# Recognition of a purine nucleoside phosphorylase by a helical minibinder

The target is the DeoD-type purine nucleoside phosphorylase of *Bacillus anthracis*, an enzyme of purine salvage.

Target sequence: MSVHIEAKQGEIAESILLPGDPLRAKYIAETFLEDVTCYNNVRGMLGFTGTYKGKRVSVQGTGMGVPSISIYVNELIQSYGVKNLIRVGTCGAIQKDVKVRDVIIAMTACTDSNMNRLTFPGFDFAPAANFDLLKKAYDAGTEKGLHVRVGNVLTADVFYRESMDMVKKLGDYGVLAVEMETTALYTLAAKYGVNALSVLTVSDHIFTGEETTSEERQTTFNEMIEIALDAAIQQ

Starting binder, 82 residues: SEREAAIGFMKFMKDEIIGVKNYDEIKKLIKEFSENPDLDLKETFKKFLSLYTKEEAESFKNMFADFELFEAFEKIIDEFLS

Backbone model:
Amino acid sequence: MSVHIEAKQGEIAESILLPGDPLRAKYIAETFLEDVTCYNNVRGMLGFTGTYKGKRVSVQGTGMGVPSISIYVNELIQSYGVKNLIRVGTCGAIQKDVKVRDVIIAMTACTDSNMNRLTFPGFDFAPAANFDLLKKAYDAGTEKGLHVRVGNVLTADVFYRESMDMVKKLGDYGVLAVEMETTALYTLAAKYGVNALSVLTVSDHIFTGEETTSEERQTTFNEMIEIALDAAIQQ
Amino acid sequence: SEREAAIGFMKFMKDEIIGVKNYDEIKKLIKEFSENPDLDLKETFKKFLSLYTKEEAESFKNMFADFELFEAFEKIIDEFLS
Repeated sequence: MSVHIEAKQGEIAESILLPGDPLRAKYIAETFLEDVTCYNNVRGMLGFTGTYKGKRVSVQGTGMGVPSISIYVNELIQSYGVKNLIRVGTCGAIQKDVKVRDVIIAMTACTDSNMNRLTFPGFDFAPAANFDLLKKAYDAGTEKGLHVRVGNVLTADVFYRESMDMVKKLGDYGVLAVEMETTALYTLAAKYGVNALSVLTVSDHIFTGEETTSEERQTTFNEMIEIALDAAIQQ
Repeated sequence: SEREAAIGFMKFMKDEIIGVKNYDEIKKLIKEFSENPDLDLKETFKKFLSLYTKEEAESFKNMFADFELFEAFEKIIDEFLS
């Protein structure tokens, strides 16, 4: 057991999907997994283990933002031996040629969080995905005919800004999209020598204002989950 | 501003909860609030929450309890959940 996760040893698989919303974790487990067990309900942050295509996999809600995902990722790695962690979330598009139906795979992440400056004073640490997970998710996505974009994302420490000037400048330097957790996930995975990836659906475009419909949201989410699960079970 | 933070918050909640019954109404409400500076923030946010289930709102509260701006809306969410 750990502080935020009340699971027995062996109840959590070595490969895990990490949605922010615990109800999304429940949806994934109920829709895509077989032989499902709920191993965690502490603070309503649901966690599930089941099988996908005959392989064990878990799904754990993490909450929003760098502090929250850092808690769950630390406990999953250190207390439960998780080796492959795939964030599945949403993002806002920054690049004008990114579409609201695109799937974003974060190859790298930048952030306005101080977490890495505090850890590495005077250095710029580069959070990066595990290449093997990235390649497997990319291949799964292209085989399904999805519009997959791979590149840099912004992990924002706030969900509201008084000025979008820096976000626009980051877009001029190739940042594809903004989300809230990837930098923390990739940094912790590097710290502990485990594998991480973020796979994201585009829910809106920050600058054009384009948004998904209800049907597009569900379809794109399911497609994202399928490629994340396909990557997770090939470990 | 508090108003702009509320818009960001409502958009974030709209994007994070999948399968919401009243999704189109939520989109319309956010747009109306964004375009009409005279609309009351607290009344709009109460109406916004009413478009979700209590389970959805509670899950969302659990996701972002540590955010500074959450305190500005926490009382309204707690009243909705009561």

The site on the target consists largely of loops. Met64, Phe159 and Met180 offer nonpolar surface, Gly20 to Pro22 and Gly63 offer backbone, and Arg24, Asp204, Glu211 and Arg217 supply charge.

All structures and outcomes here are computed, and none has been checked by experiment. Mutations are always in the binder, and each variant is compared with the parent sequence, the best design up to that point.

## Asn62 to Asp

Binder Asn62, in helix 4, hydrogen-bonds to the backbone of target Arg43. The Asp variant's predicted affinity stays level with the parent sequence, which is retained. Asp62 only grazes the target's Arg43 to Met45 loop, suggesting that the lost bond matters little.

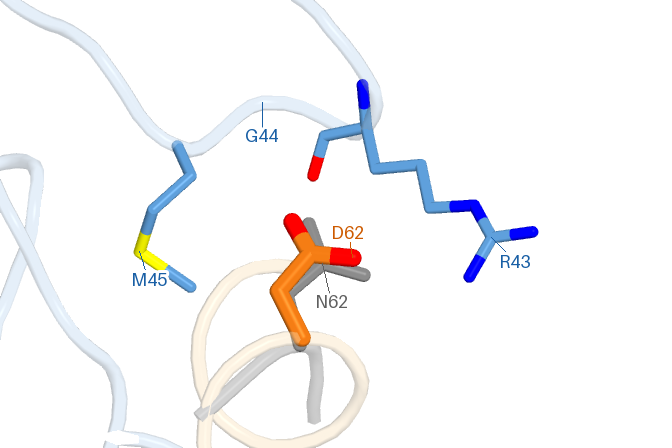
Asn62 to Asp beside target Arg43, Gly44 and Met45, with the old side chain gray, the new one orange and target residues blue. These views use one predicted model apiece and draw its polar contacts as dashes; the text follows the consensus of the predictions, so the two can differ.

## Glu55 to Phe, Ser59 to Val

Both helix 4 residues rest against target Leu23, and Ser59 hydrogen-bonds to target Asp21. With Phe and Val, predicted binding falls steeply. No reliable pose emerges; added bulk or the loss of the serine hydroxyl could be responsible.

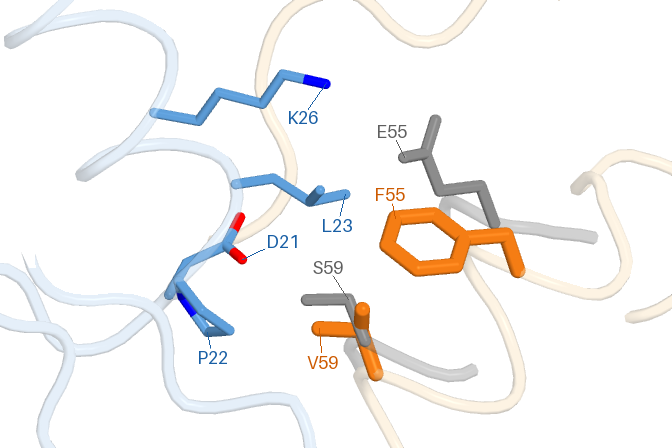
Ser59 to Val and Glu55 to Phe, with target Asp21, Pro22, Leu23 and Lys26.

## Phe9 to Ala, Lys14 to Gln, Glu56 to Ile

In helix 1, Phe9 contacts target Phe159, while Lys14 makes a salt bridge to target Glu211 and a backbone hydrogen bond to target Arg217. Glu56 skims target Leu23. This form is predicted to perform far worse than the parent sequence. Its placement is uncertain, and the loss cannot be assigned to one mutation.

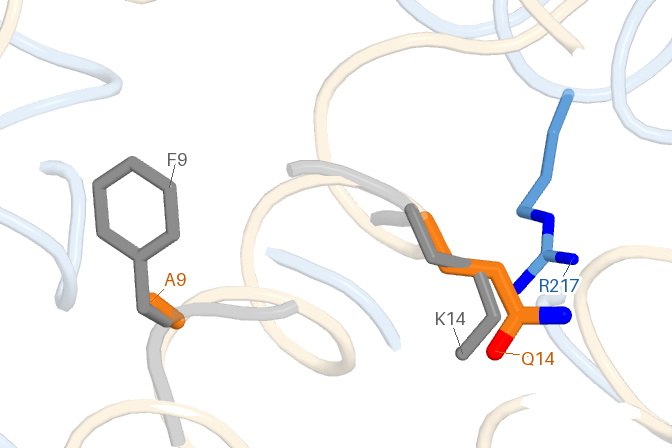
Lys14 to Gln and Phe9 to Ala, with target Arg217 and the old binder laid onto the new pose.

## Phe12 to Gln, Lys14 to Tyr

Phe12, in helix 1, lies against target Met64 and Met180, and Lys14 pairs with target Glu211. The variant's computed affinity is about unchanged. Gln12 still meets target Met64, and Tyr14 keeps the backbone bond to target Arg217. The salt bridge appears dispensable, although new contacts elsewhere may compensate.

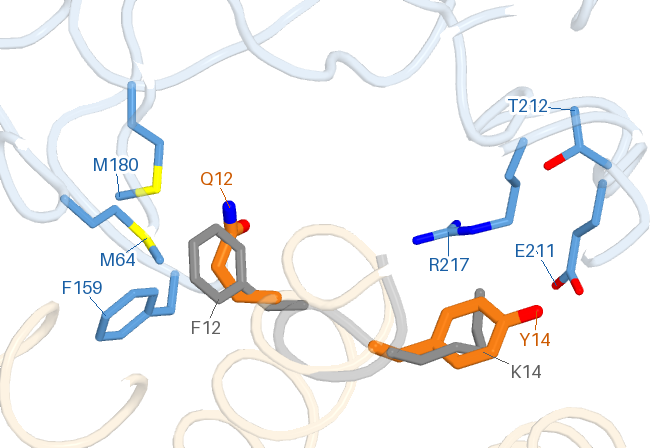
Phe12 to Gln and Lys14 to Tyr among target Met64, Phe159, Met180, Glu211 and Arg217.

## Tyr23 to Pro, Met63 to Gln

Tyr23, in helix 2, hydrogen-bonds to the target's Thr212 backbone and covers its Thr213, Ser214 and Arg217. Met63, in helix 4, nestles against target Gly20, Asp21, Pro22 and Gly63. With both replaced, predicted binding drops sharply, leaving no dependable pose. Proline may distort the helix, and glutamine may suit the methionine's niche poorly.

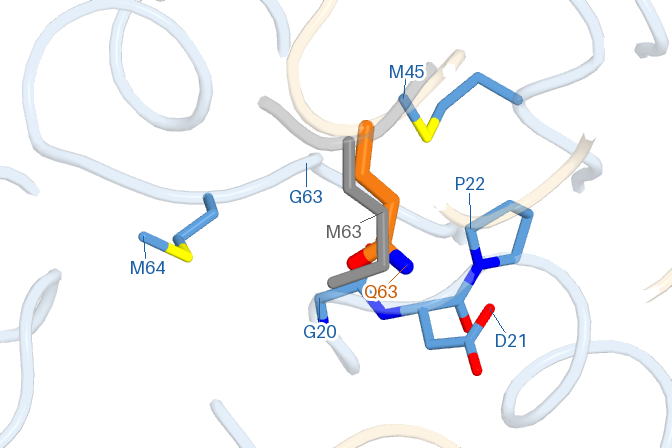
Met63 to Gln, with target Gly20 to Pro22, Met45, Gly63 and Met64.

## Met63 to Asn

Besides filling that niche, binder Met63 shares a backbone-to-backbone hydrogen bond with target Met64. The Asn form is predicted to perform far worse than the parent sequence and cannot be placed with confidence. This single mutation suggests that a short, polar amide cannot replace methionine's flexible, nonpolar reach.

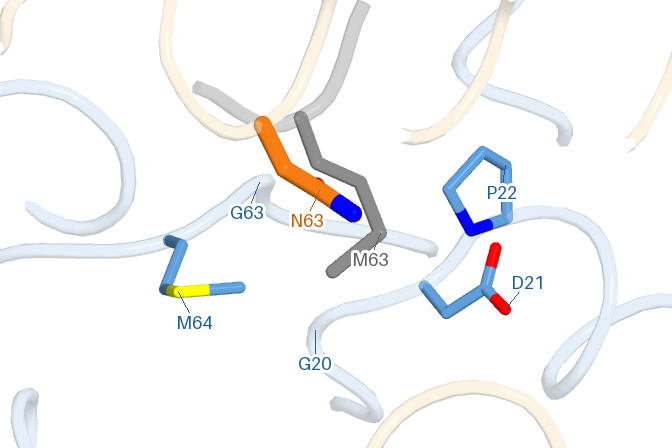
Met63 to Asn, with target Gly20 to Pro22, Gly63 and Met64.

## Phe9 to Met, Lys14 to Tyr, Tyr23 to Asp

Phe9 touches target Phe159, Lys14 pairs with target Glu211, and Tyr23 lies along target Thr212 to Ser214. The variant's expected affinity roughly matches the parent sequence. Met9 preserves the Phe159 contact, Tyr14 leans on and hydrogen-bonds to target Arg217, and Asp23 forms a salt bridge with that arginine. These interactions plausibly offset those lost.

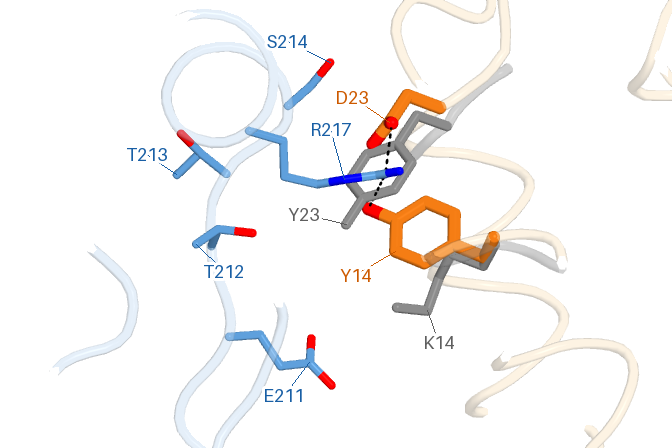
Tyr23 to Asp and Lys14 to Tyr, with target Glu211 to Ser214 and Arg217.

## Asp15 to Glu, Glu16 to Ser, Met63 to Gln

In helix 1, Asp15 forms a salt bridge with target Arg217, while Glu16 forms one with target Arg24 and hydrogen-bonds to target Thr90. Met63 occupies its niche. Together the mutations send predicted binding far down. No trustworthy pose results, perhaps because polar and nonpolar anchors are disturbed at once.

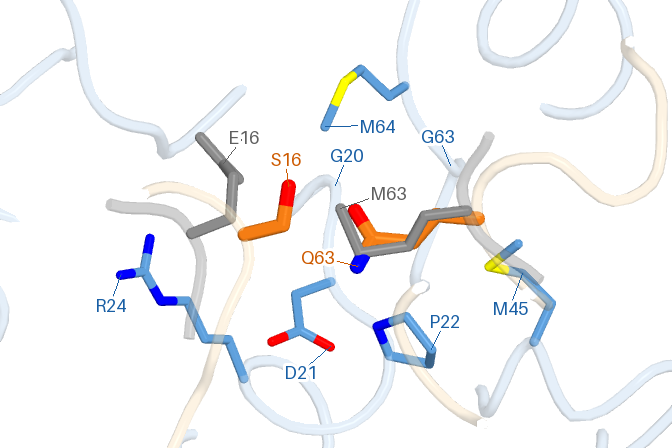
Met63 to Gln and Glu16 to Ser, with target residues including Asp21, Arg24 and Met64.

## Glu4 to Val, Lys14 to Tyr, Phe67 to Trp

Glu4 touches target Tyr160, Lys14 pairs with target Glu211, and loop residue Phe67 contacts target Met64, Gly65 and Phe159. In the model, this form performs on a par with the parent sequence. Val4 still meets target Tyr160, and Tyr14 hydrogen-bonds to target Glu211. Trp67 bonds to the target's Met64 backbone and touches its Phe159 and Met180, so this patch apparently accepts a larger ring.

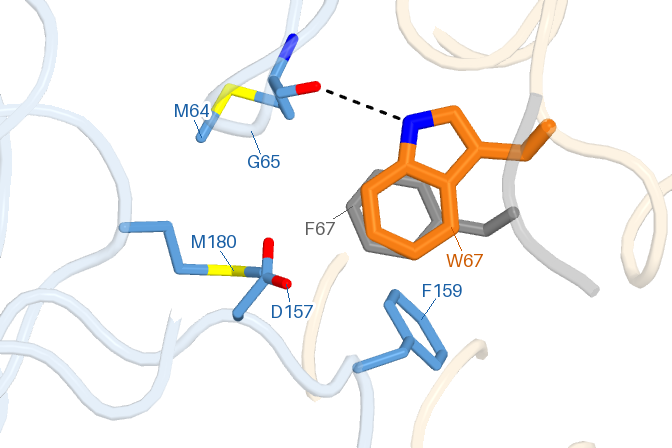
Phe67 to Trp, with target Met64, Gly65, Asp157, Phe159 and Met180.

## Glu16 to Gln, Tyr23 to Ile

Glu16 engages target Arg24 and Thr90, and Tyr23 bonds to the backbone of target Thr212. The variant's predicted affinity sinks below the parent sequence, and its pose is uncertain. Glutamine cannot form a salt bridge and isoleucine has no hydroxyl; either change could contribute.

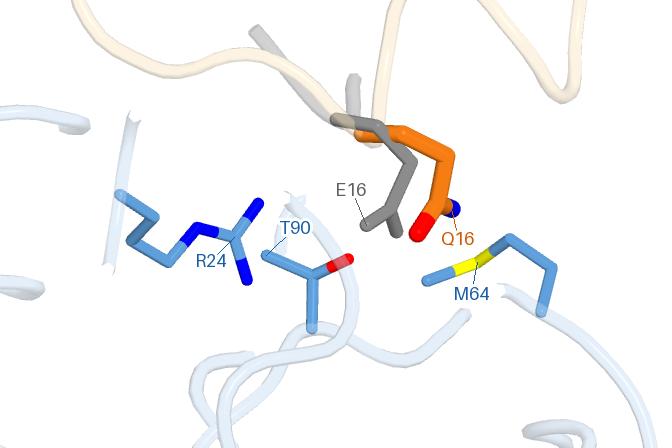
Glu16 to Gln, with target Arg24, Met64 and Thr90.

## Asp15 to Asn

Asp15 touches target Ser203 and pairs with target Arg217, but also lies near the like charge of target Asp204. With Asn, predicted binding rises slightly, and this variant becomes the parent sequence. Asn15 gives up the salt bridge, keeps a backbone bond to the arginine and hydrogen-bonds to target Asp204. Relief of repulsion probably just outweighs the lost ion pair.

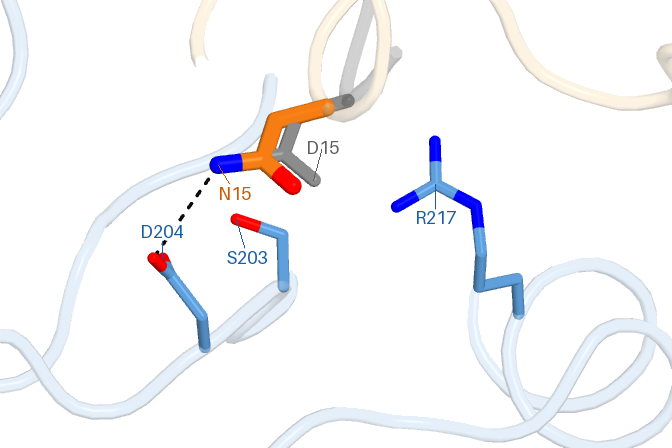
Asp15 to Asn, with target Ser203, Asp204 and Arg217.

## Phe12 to Ile, Ile18 to Asp, Glu56 to Met

Phe12 now contacts target Met64, Phe159 and Met180. Loop residue Ile18 lies against target Arg24, Arg217, Gln218 and Phe221, and Glu56 brushes target Leu23. This form is expected to perform much like the parent sequence. Ile12 retains only the Phe159 contact and Met56 stays peripheral, but Asp18 forms salt bridges with both arginines, possibly balancing the lost packing.

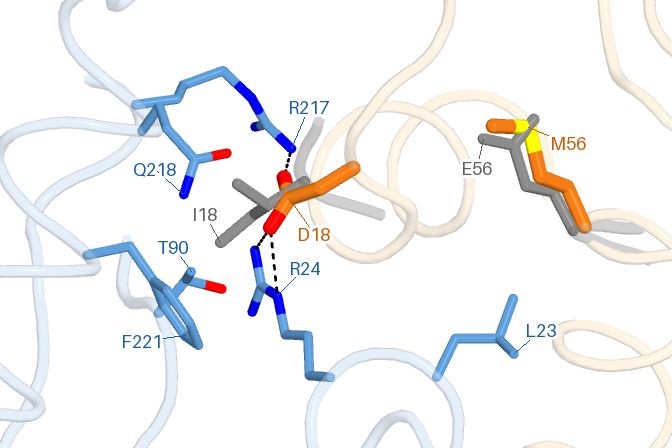
Ile18 to Asp and Glu56 to Met, with target residues including Leu23, Arg24, Arg217 and Phe221.

## Phe12 to Glu, Met63 to Gln

Phe12 sits on the nonpolar patch, and Met63 against target Gly20, Asp21 and Gly63. The variant's computed affinity falls below the parent sequence. Gln63 fits the niche and adds hydrogen bonds to target Asp21, while Glu12 touches target Met64 and Phe159. Stripping water from these polar groups may cost more than the new bonds repay.

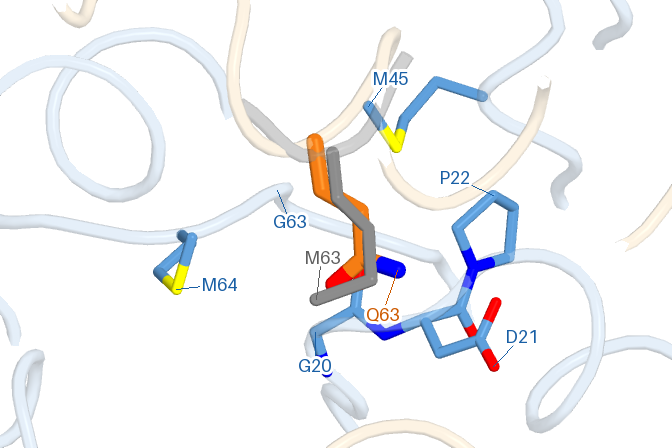
Met63 to Gln among target Gly20 to Pro22, Met45, Gly63 and Met64.

## Ala5 to Gln, Phe12 to Met, Asn62 to Asp

Ala5 touches target Tyr160, Phe12 covers the nonpolar patch, and Asn62 bonds to the backbone of target Arg43. Predicted binding goes up, and all three mutations enter the parent sequence. Gln5 and Met12 keep their predecessors' partners, Asp62 loses the hydrogen bond, and binder Glu16 gains contact with target Met64. These modest shifts do not clearly explain the gain.

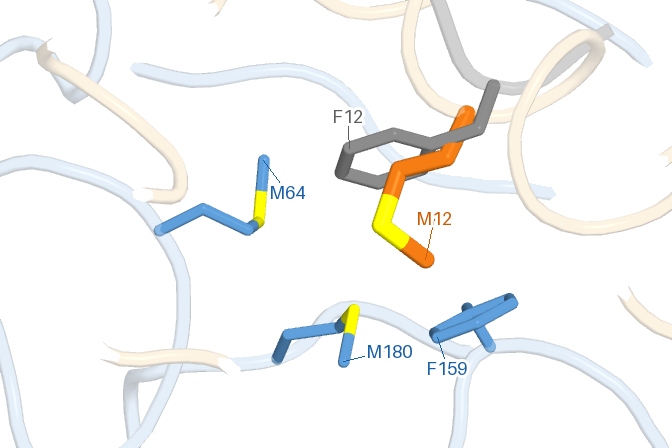
Phe12 to Met, with target Met64, Phe159 and Met180.

## Gln5 to Val, Asn15 to Gln

Gln5 rests on target Tyr160, and Asn15 has a backbone bond to target Arg217. This form is predicted to perform slightly worse than the parent sequence. Val5 keeps its contact and Gln15 hydrogen-bonds to target Ser203 and Asp204, but binder Met12, Tyr23 and Ser59 lose interactions. The longer amide may nudge the binder out of position.

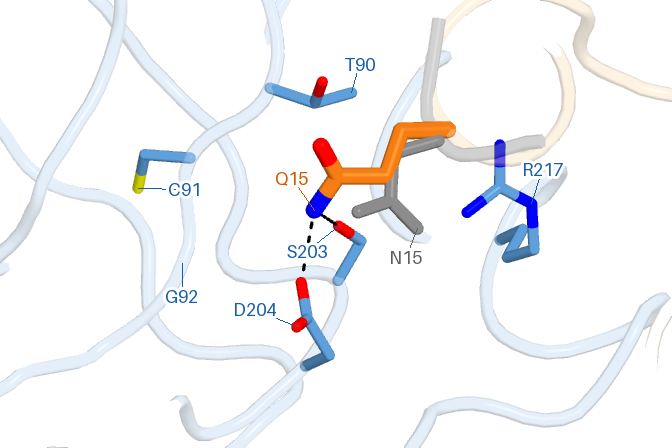
Asn15 to Gln, with target Thr90 to Gly92, Ser203, Asp204 and Arg217.

## Met63 to Asn in the current parent sequence

Binder Met63 still lies against target Gly20 to Pro22 and Gly63, with its backbone bonded to target Met64. The Asn variant's predicted affinity sinks far below the parent sequence. Asn63 merely touches target Met64, having lost both niche and backbone bond, which again suggests that length and nonpolar character matter here.

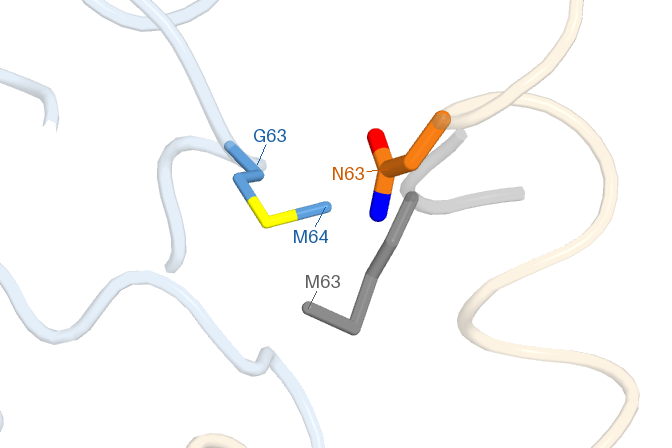
Met63 to Asn, with target Gly63 and Met64 and the old binder laid onto the new pose.

## Gly8 to Phe, Asp62 to Asn

Gly8, in helix 1, scarcely reaches target Phe159 and Tyr160, and Asp62 grazes target Arg43 to Met45. Predicted binding edges up, and both mutations are carried forward. Phe8 settles against target Phe159 and Met180, while binder Met12 keeps only its Met180 contact. Asn62 remains marginal, and the reverse exchange was neutral alone, so the new ring is the likelier contributor.

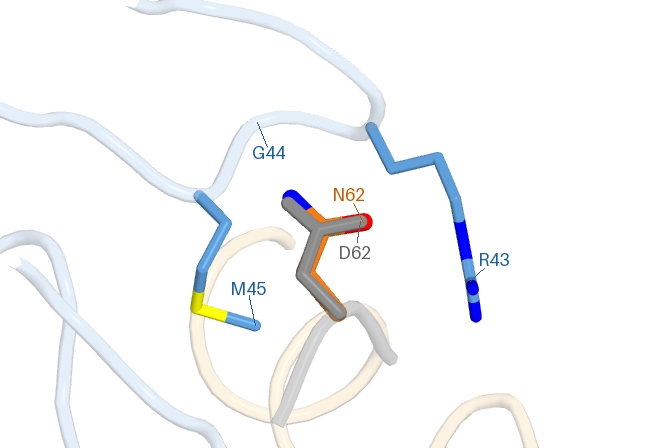
Asp62 to Asn, with target Arg43, Gly44 and Met45.

## Phe8 to Met, Met12 to Ile, Tyr23 to Gln

Phe8 contacts target Phe159 and Met180, Met12 also meets the latter, and Tyr23 bonds to the backbone of target Thr212. In the model, this form performs far worse than the parent sequence. Met8 shifts to target Val158, Ile12 touches target Met64 and Met180, and Gln23 retains only target Ser214 and Arg217. Removing both rings plausibly loosens separate parts of the interface together.

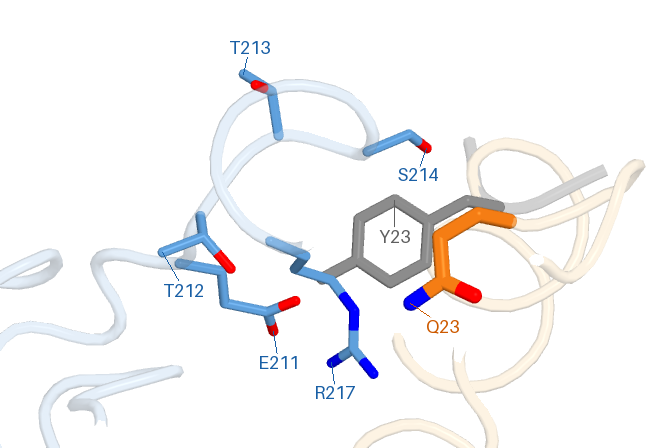
Tyr23 to Gln, with target Glu211 to Ser214 and Arg217.

## The resulting design

The best design is the Gly8 to Phe, Asp62 to Asn variant. It differs from the start by Ala5 to Gln, Gly8 to Phe, Phe12 to Met and Asp15 to Asn, all in helix 1. Its predicted binding is far better than the starting binder's, with moderate confidence in the modelled interface.

Final sequence: SEREQAIFFMKMMKNEIIGVKNYDEIKKLIKEFSENPDLDLKETFKKFLSLYTKEEAESFKNMFADFELFEAFEKIIDEFLS

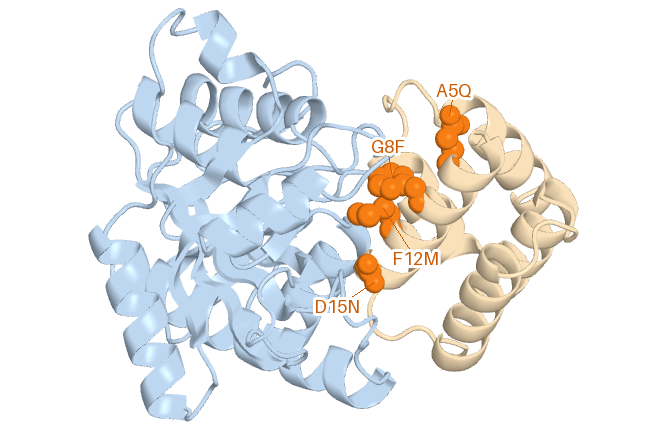
The final complex, with the target pale blue, the binder pale orange and side chains that differ from the start as orange spheres.

## What this target wants from a binder

The predictions most clearly favor methionine at binder position 63, against target Gly20 to Pro22 and Gly63. Asn alone is very damaging there, and every variant containing Gln63 fares worse, though always alongside other mutations.

Around target Phe159 and Met180, they favor aromatic or flexible nonpolar side chains: Phe8, Phe9, Met12 and Phe67 in the best binder. Met9, Trp67 and even Gln12 are tolerated in combination, whereas Ala9 and Glu12 appear only in poorer variants. Binder Gln5 joins this cluster, but its own contribution is unresolved.

Charge is favored where it suits all its neighbors. Neutral Asn15 is slightly preferred to Asp beside target Asp204, while acidic Glu16 complements target Arg24, and both variants that replace it decline. Binder Ile18 and Tyr23 cover the surface near target Arg24 and Arg217; each can give way, in combination, to an Asp that pairs with arginine. Positions 14 and 62 are comparatively permissive.

The predictions argue against polar replacements for binder Met63 and, less directly, against removing the charge of Glu16, putting Pro, Ile or Gln at position 23, or combining Phe55 with Val59.